Researcher: The target is an effector-binding domain-containing protein, possibly just one domain of it, and the site spans helices, strands and loops. The binder is a nanobody.

Target: MDYEIKLLDLPAQPVLIMHAVLPVEKLPEFFGKAFGGVMAYLGEIGEAPTGMPFGAYYNLDMSALEIEAGFPVAHKLPDRGELLCKEIPAGKFVSTVHRGAYDTMVPAYEAMTEWAKTNHLEPSGVAYEYYLNDPSADPSIVAETEVRFPVKE

Starting binder: QVQLVESGGGLVQAGDSLRLSCAASGRTSRINIMAWFRQAPGKEREFVAAIDWSDGSTYYADSVRGRFTISKDNAKNTVNLRMNSLKSEDTAIYYCAANVANFRNLVSLDYVYQYWGQGTQVTVSS

The predicted pose of the binder on its target:
Amino acid sequence: MDYEIKLLDLPAQPVLIMHAVLPVEKLPEFFGKAFGGVMAYLGEIGEAPTGMPFGAYYNLDMSALEIEAGFPVAHKLPDRGELLCKEIPAGKFVSTVHRGAYDTMVPAYEAMTEWAKTNHLEPSGVAYEYYLNDPSADPSIVAETEVRFPVKE
Amino acid sequence: QVQLVESGGGLVQAGDSLRLSCAASGRTSRINIMAWFRQAPGKEREFVAAIDWSDGSTYYADSVRGRFTISKDNAKNTVNLRMNSLKSEDTAIYYCAANVANFRNLVSLDYVYQYWGQGTQVTVSS
């Protein structure tokens, strides 16, 4: 699969997230809880997210994934229960859009890693996935996921 | 800071039609998408239909496409769901939902909606 890979230079981004360590089978339930919780909090205070729902993956252990899930927001907000306000650091990111089911994403990760290596950029080991559409809404829709790796020169 | 109130639910026979309304109040000028979801006893809440407030684009779950019509009335800040050819499997509590972000590609996901109504019961007897 051919990927269009970009290098982005982004400002710091406040986010509202929920954190967990869980097996991959629990991800759909966790995403529902995290995204719903963030949106309920934002609704209570009359604010909107500034970007797409995302997951941040800190490891690749499918029996104990360390993940944060939530939304970008306009500014820092107080923590609320399990919801934490954090910040994606400013810096450079390797980015591509994967089209296909989640179990077909390994080639995207491999292409991004090789592209970073070829361009003398060192990935930090965190992967951000931004969920751009919902293929369950229409059978003609192919899932689109933007993947970003923070990198250093 | 948006309040949503559903109305129009009730008991009907299979094959009948019914019209639900959702009145929005508060900071309604910020609404981008309004939607209907439903939840039958013992089932997960599921997407029914959505309408983009700015351009009127509509979205439907496959189970209701061709039978249900979502529409908006800007003068009254309302969204309507006209349900034709009702079946017993349409029995559910129907919830109105709204968001103020532009999530056109995610309209069927309940967790992208910030505001919810209390729900209105629709019961379709055979």

How do they meet?

Modeller: Mostly through the binder's CDR3 loop, which lies against target residues from G32 to P53, F71, and L132 to A137. Numbering is sequential along each chain, not an antibody scheme. Every structure and effect here comes from comparing computer predictions, not from measurement.

Researcher: What would you expect from L109M, Y111F and Y113D? Binder L109 rests on target D134, Y111 on target G32 and F35, and Y113 grazes target M39.

Modeller: Expect weaker binding, likely. The variant has no reliable placement, so contacts cannot tell us which change hurts.

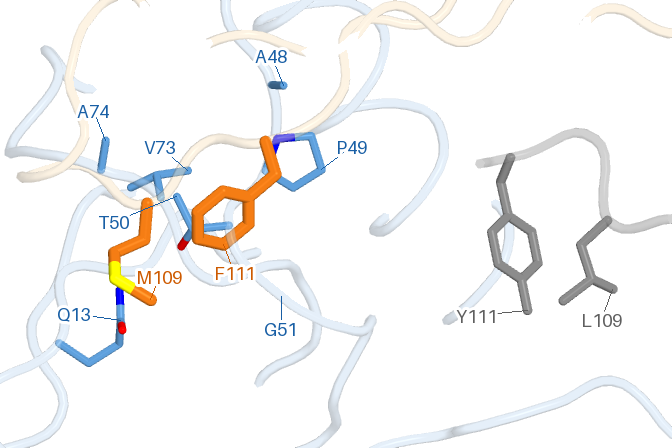
Y111F and L109M overlaid on the earlier pose near target A48, P49 and V73, with old side chains gray, new ones orange and target residues blue. These views use one predicted model apiece and draw its polar contacts as dashes; only those that persist from model to model count as bonds in the text.

Researcher: Characterise N105A with Y113H. Binder N105 touches target N133 and hydrogen-bonds to the backbones of L132 and D134; Y113 skims target M39.

Modeller: Impaired binding is predicted, with an uncertain pose. Alanine cannot make a side-chain hydrogen bond, which may matter, but either change could be responsible.

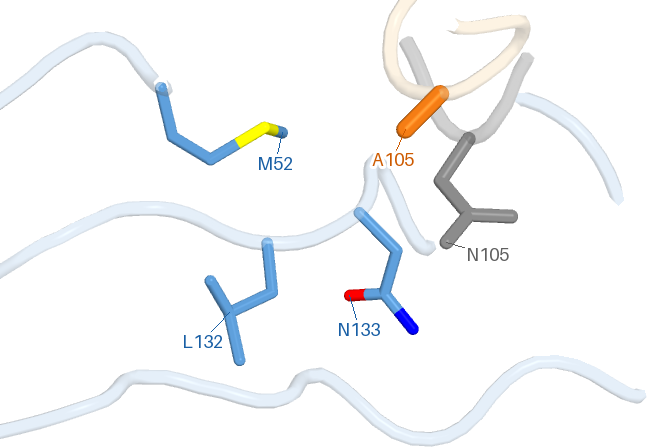
N105A overlaid on the earlier pose, beside target M52, L132 and N133.

Researcher: Is binding better after V112I, or not? The valine just reaches target M39.

Modeller: Not better; predicted binding is about the same. Isoleucine also only brushes M39, so its extra carbon apparently adds little. The valine stays.

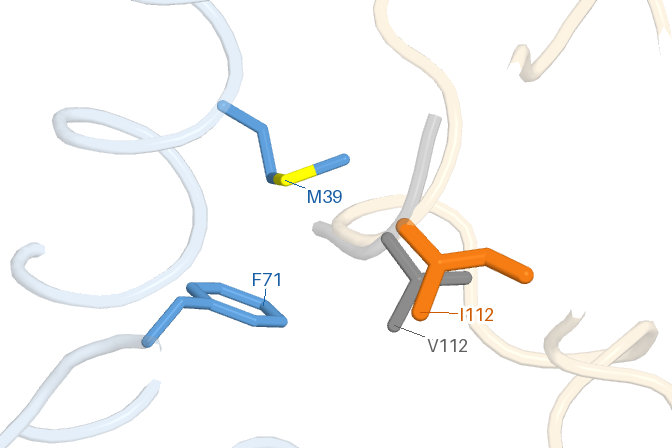
V112I beside target M39 and F71.

Researcher: What would you expect from Y113P alone, given the tyrosine's faint contact with target M39?

Modeller: Expect weaker binding, probably. No dependable pose emerges. Proline restricts the backbone and removes its amide hydrogen, so it may distort CDR3.

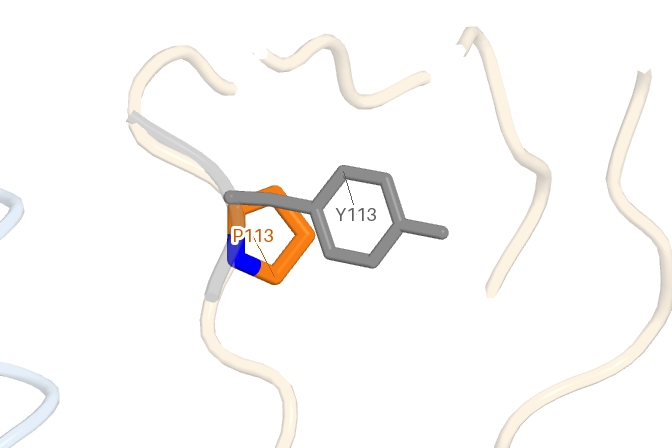
Y113P overlaid on the earlier pose, with no target residue close enough to draw.

Researcher: Characterise L109E, replacing the leucine against target D134.

Modeller: Impaired binding, as modelled, and the binder's placement is unsure. A negative glutamate would plausibly repel that aspartate.

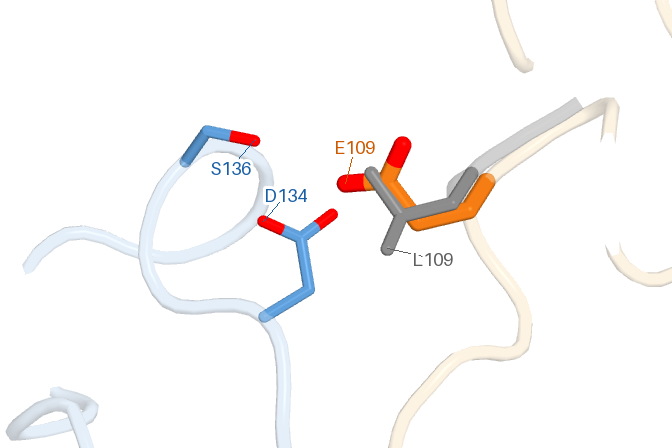
L109E beside target D134 and S136.

Researcher: Is binding better after N105S, S108D and Y115R? Binder N105 holds target L132 to D134, S108 hydrogen-bonds to target D134 and touches A137, and Y115 lies on target G43.

Modeller: No, it's predicted to be worse, without a trustworthy pose. An acid near target D134 is again a suspect, though not isolated. The starting binder remains the best design so far.

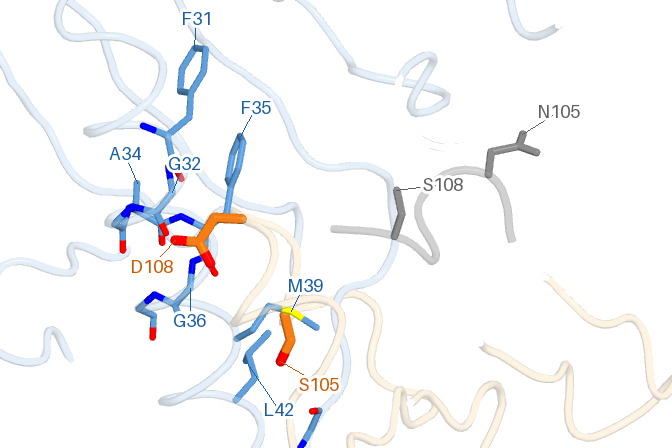
S108D and N105S overlaid on the earlier pose, near target G32, F35 and M39.

Researcher: What would you expect from N99V? This CDR3 asparagine has no consistent target contact.

Modeller: Expect much stronger binding. Valine only grazes target M39, and binder S108 stops packing against target A137, so contacts don't explain the gain. Perhaps a branched, nonpolar side chain steadies the loop. N99V is carried forward.

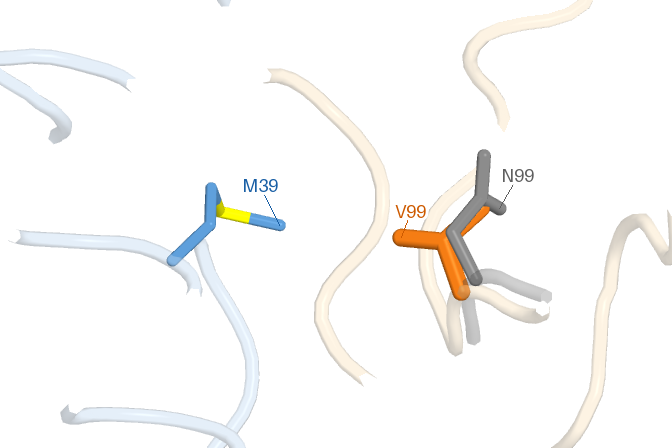
N99V beside target M39.

Researcher: Characterise L106F. The leucine nestles among target M52, P53, N133 and D134.

Modeller: Impaired binding is predicted, so leucine stays. The ring adds target Y131 and L132 but loses D134. Binder F103 also gains target M39, and N105 a hydrogen bond to target L132's backbone. More contacts need not mean a better fit; losing D134 may outweigh them.

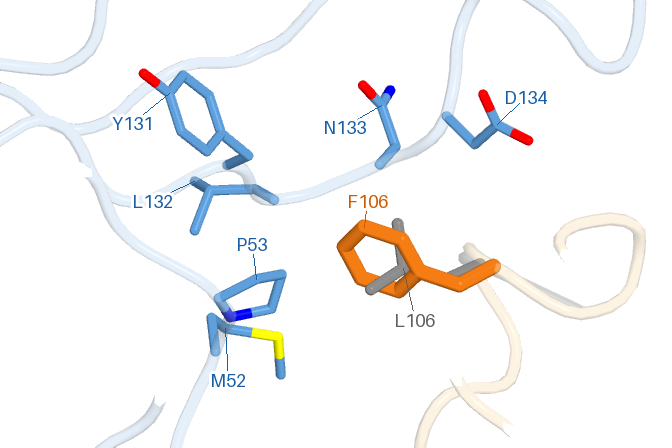
L106F among target M52, P53 and Y131 to D134.

Researcher: Is binding better after F103L, L109R and V112I? Binder F103 sits against target P49, M52 and F71, L109 against target D134, and V112 lightly meets target M39 and F71.

Modeller: Better, yes, by prediction, and all three are kept. L103 retains only M52, and I112 brushes M39. R109 stays against D134 and hydrogen-bonds to target S136. Binder Y115 gains a hydrogen bond to target G43's backbone, while Y111 loses target G32. Positive charge beside D134 is an appealing explanation, but no variant isolates it.

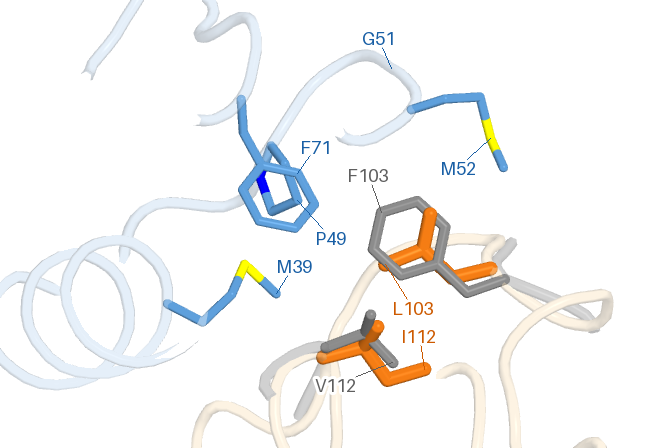
F103L and V112I near target M39, P49, M52 and F71.

Researcher: What would you expect from A101S, R109S and Y113L? Binder A101 touches target P49, R109 engages target D134 and S136, and Y113 skims target M39.

Modeller: Expect far weaker binding, with no reliable pose. Losing arginine's charge could contribute. Also, each variant replacing Y113 has an uncertain placement, suggesting that tyrosine supports the loop.

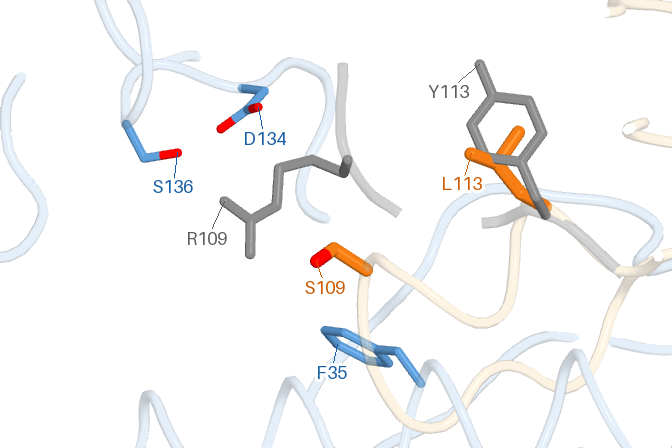
R109S and Y113L overlaid on the earlier pose, near target F35, D134 and S136.

Researcher: Characterise V100L with S108G. The valine rests on target A48, and the serine hydrogen-bonds to target D134.

Modeller: Improved binding is predicted, making this the best design so far. L100 lightly touches target G46 to A48, and G108 grazes target D134 and A137. Those thinner contacts don't account for it. Glycine might relax the backbone, but the credit belongs to the pair.

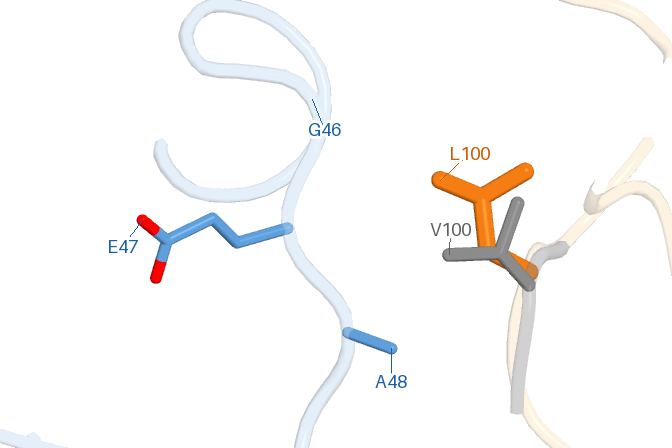
V100L beside target G46, E47 and A48.

Researcher: Is binding better after L100V, Y111H and Y115H? Binder L100 skims target G46 to A48, Y111 leans on target F35, and Y115 covers target G43 and bonds to its backbone.

Modeller: No, it's predicted to be far worse. V100 grazes A48, H111 meets target G32 and F35, and H115 touches G43 without the hydrogen bond. Binder R30 also loses its bond to target G46's backbone. Those missing bonds may explain part of the drop.

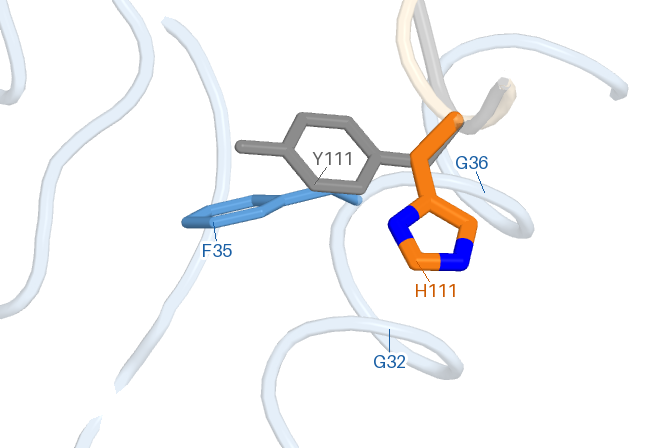
Y111H beside target G32, F35 and G36.

Researcher: What would you expect from N32E, S57I and L106F? Binder N32 in CDR1 and S57 in CDR2 make no lasting target contact; L106 still meets target M52, P53, N133 and D134.

Modeller: Expect roughly unchanged binding; none is kept. E32 and I57 stay off the interface. F106 again adds target Y131 and L132, this time keeping D134 and losing M52. Keeping D134 might make the ring more tolerable, though other binder positions now differ too.

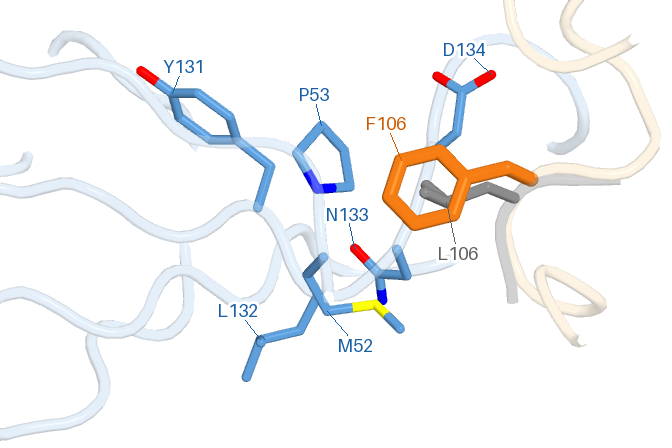
L106F among target M52, P53 and Y131 to D134.

Researcher: Characterise V99I with L100F. The valine brushes target M39, and the leucine target G46 to A48.

Modeller: Impaired binding, as computed. I99 now presses on M39 and F100 on G46, yet the added bulk may crowd this end of CDR3.

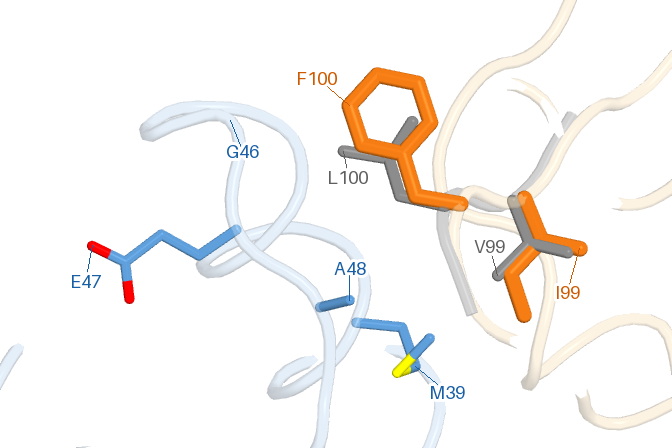
L100F and V99I near target M39, G46, E47 and A48.

Researcher: Is binding better after G108N and I112H? The glycine just reaches target D134 and A137, and the isoleucine target M39.

Modeller: No, the prediction is worse. N108 sits against D134 and A137 and hydrogen-bonds to target S136, while H112 meets target P53. Binder Y111 gains target G32, but Q114 loses target G43. The loop may shift unfavorably to accommodate them.

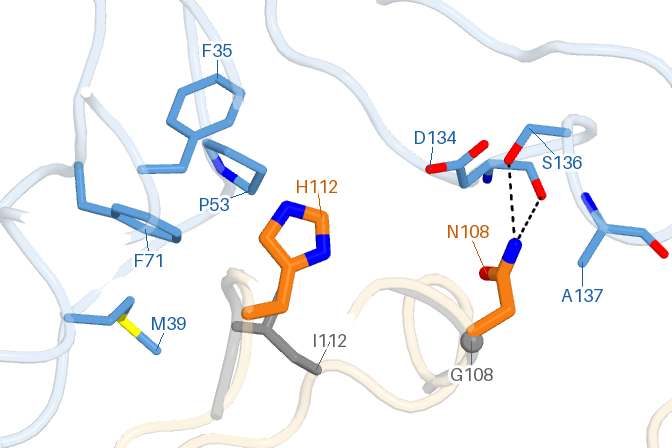
G108N and I112H near target M39, P53, D134, S136 and A137.

Researcher: What would you expect from L100V with Y115N? The leucine skims target G46 to A48, and the tyrosine rests on and bonds to target G43.

Modeller: Expect much weaker binding. V100 grazes E47 and A48, and N115 has no stable contact. Binder F47 and D62 newly reach target A137 and P139, respectively, hinting at a tilt. The missing tyrosine is a plausible cause, though not separable from L100V.

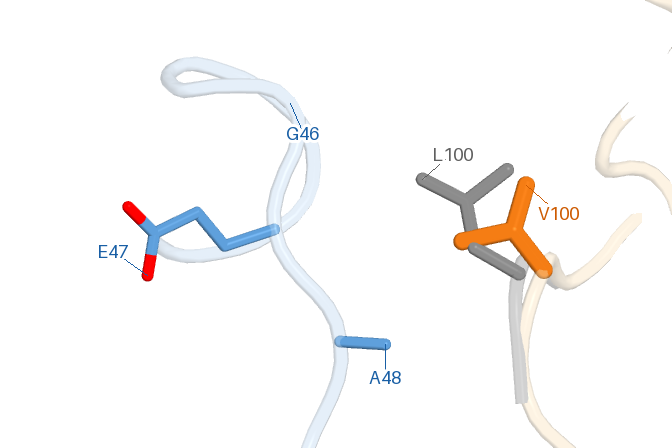
L100V beside target G46, E47 and A48.

Researcher: Characterise L103F, R109I and Y115H. Binder L103 touches target M52, R109 now forms a salt bridge with target D134, and Y115 bonds to target G43.

Modeller: Greatly impaired binding is predicted. F103 spreads over target P49, G51, M52 and F71. I109 and H115 keep their packing but lose the salt bridge and hydrogen bond, and binder Q114 leaves target G43. Extra nonpolar contact apparently cannot replace those polar links.

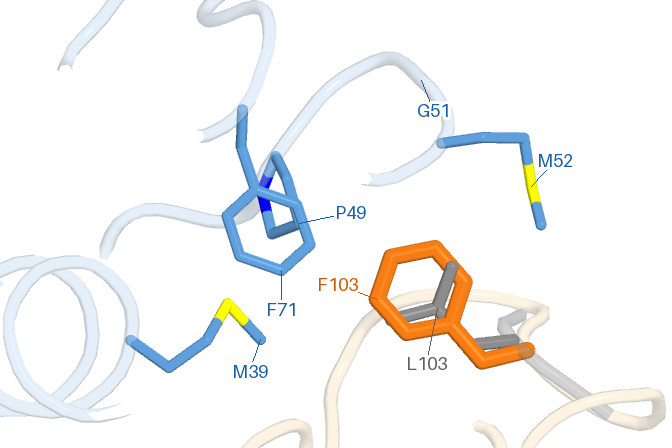
L103F near target M39, P49, G51, M52 and F71.

Researcher: Which design is best overall?

Modeller: The one carrying N99V, V100L, F103L, S108G, L109R and V112I. Its interface is confidently modelled, and its predicted binding is far better than the starting binder's.

Final binder: QVQLVESGGGLVQAGDSLRLSCAASGRTSRINIMAWFRQAPGKEREFVAAIDWSDGSTYYADSVRGRFTISKDNAKNTVNLRMNSLKSEDTAIYYCAAVLANLRNLVGRDYIYQYWGQGTQVTVSS

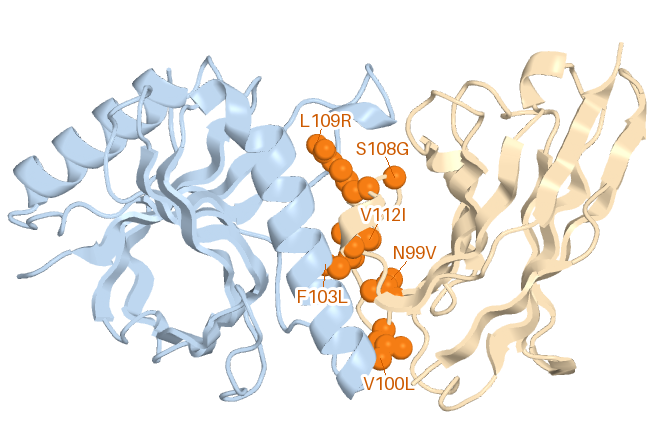
The whole final complex, with the target pale blue, the binder pale orange and side chains that differ from the start as orange spheres.

Researcher: What does this target want from a binder?

Modeller: The predictions favor a CDR3 with compact nonpolar packing between polar anchors. Binder A101, L103 and L106 cover target P49, M52 and P53, while Y111 meets target F35. On one side, binder N105 pairs with target D134's backbone and R109 with its charge. On the other, binder Q1, R30, Q114 and Y115 hydrogen-bond to the target backbone between G43 and E47.

They also favor valine at binder position 99, the only gain traced to a single change, and L100 paired with G108. They disfavor an acid at 109, proline at 113 and added bulk at 99 and 100 together. Keeping both Y113 and Y115 looks prudent: every variant replacing either is predicted to bind worse, although most carry other changes too.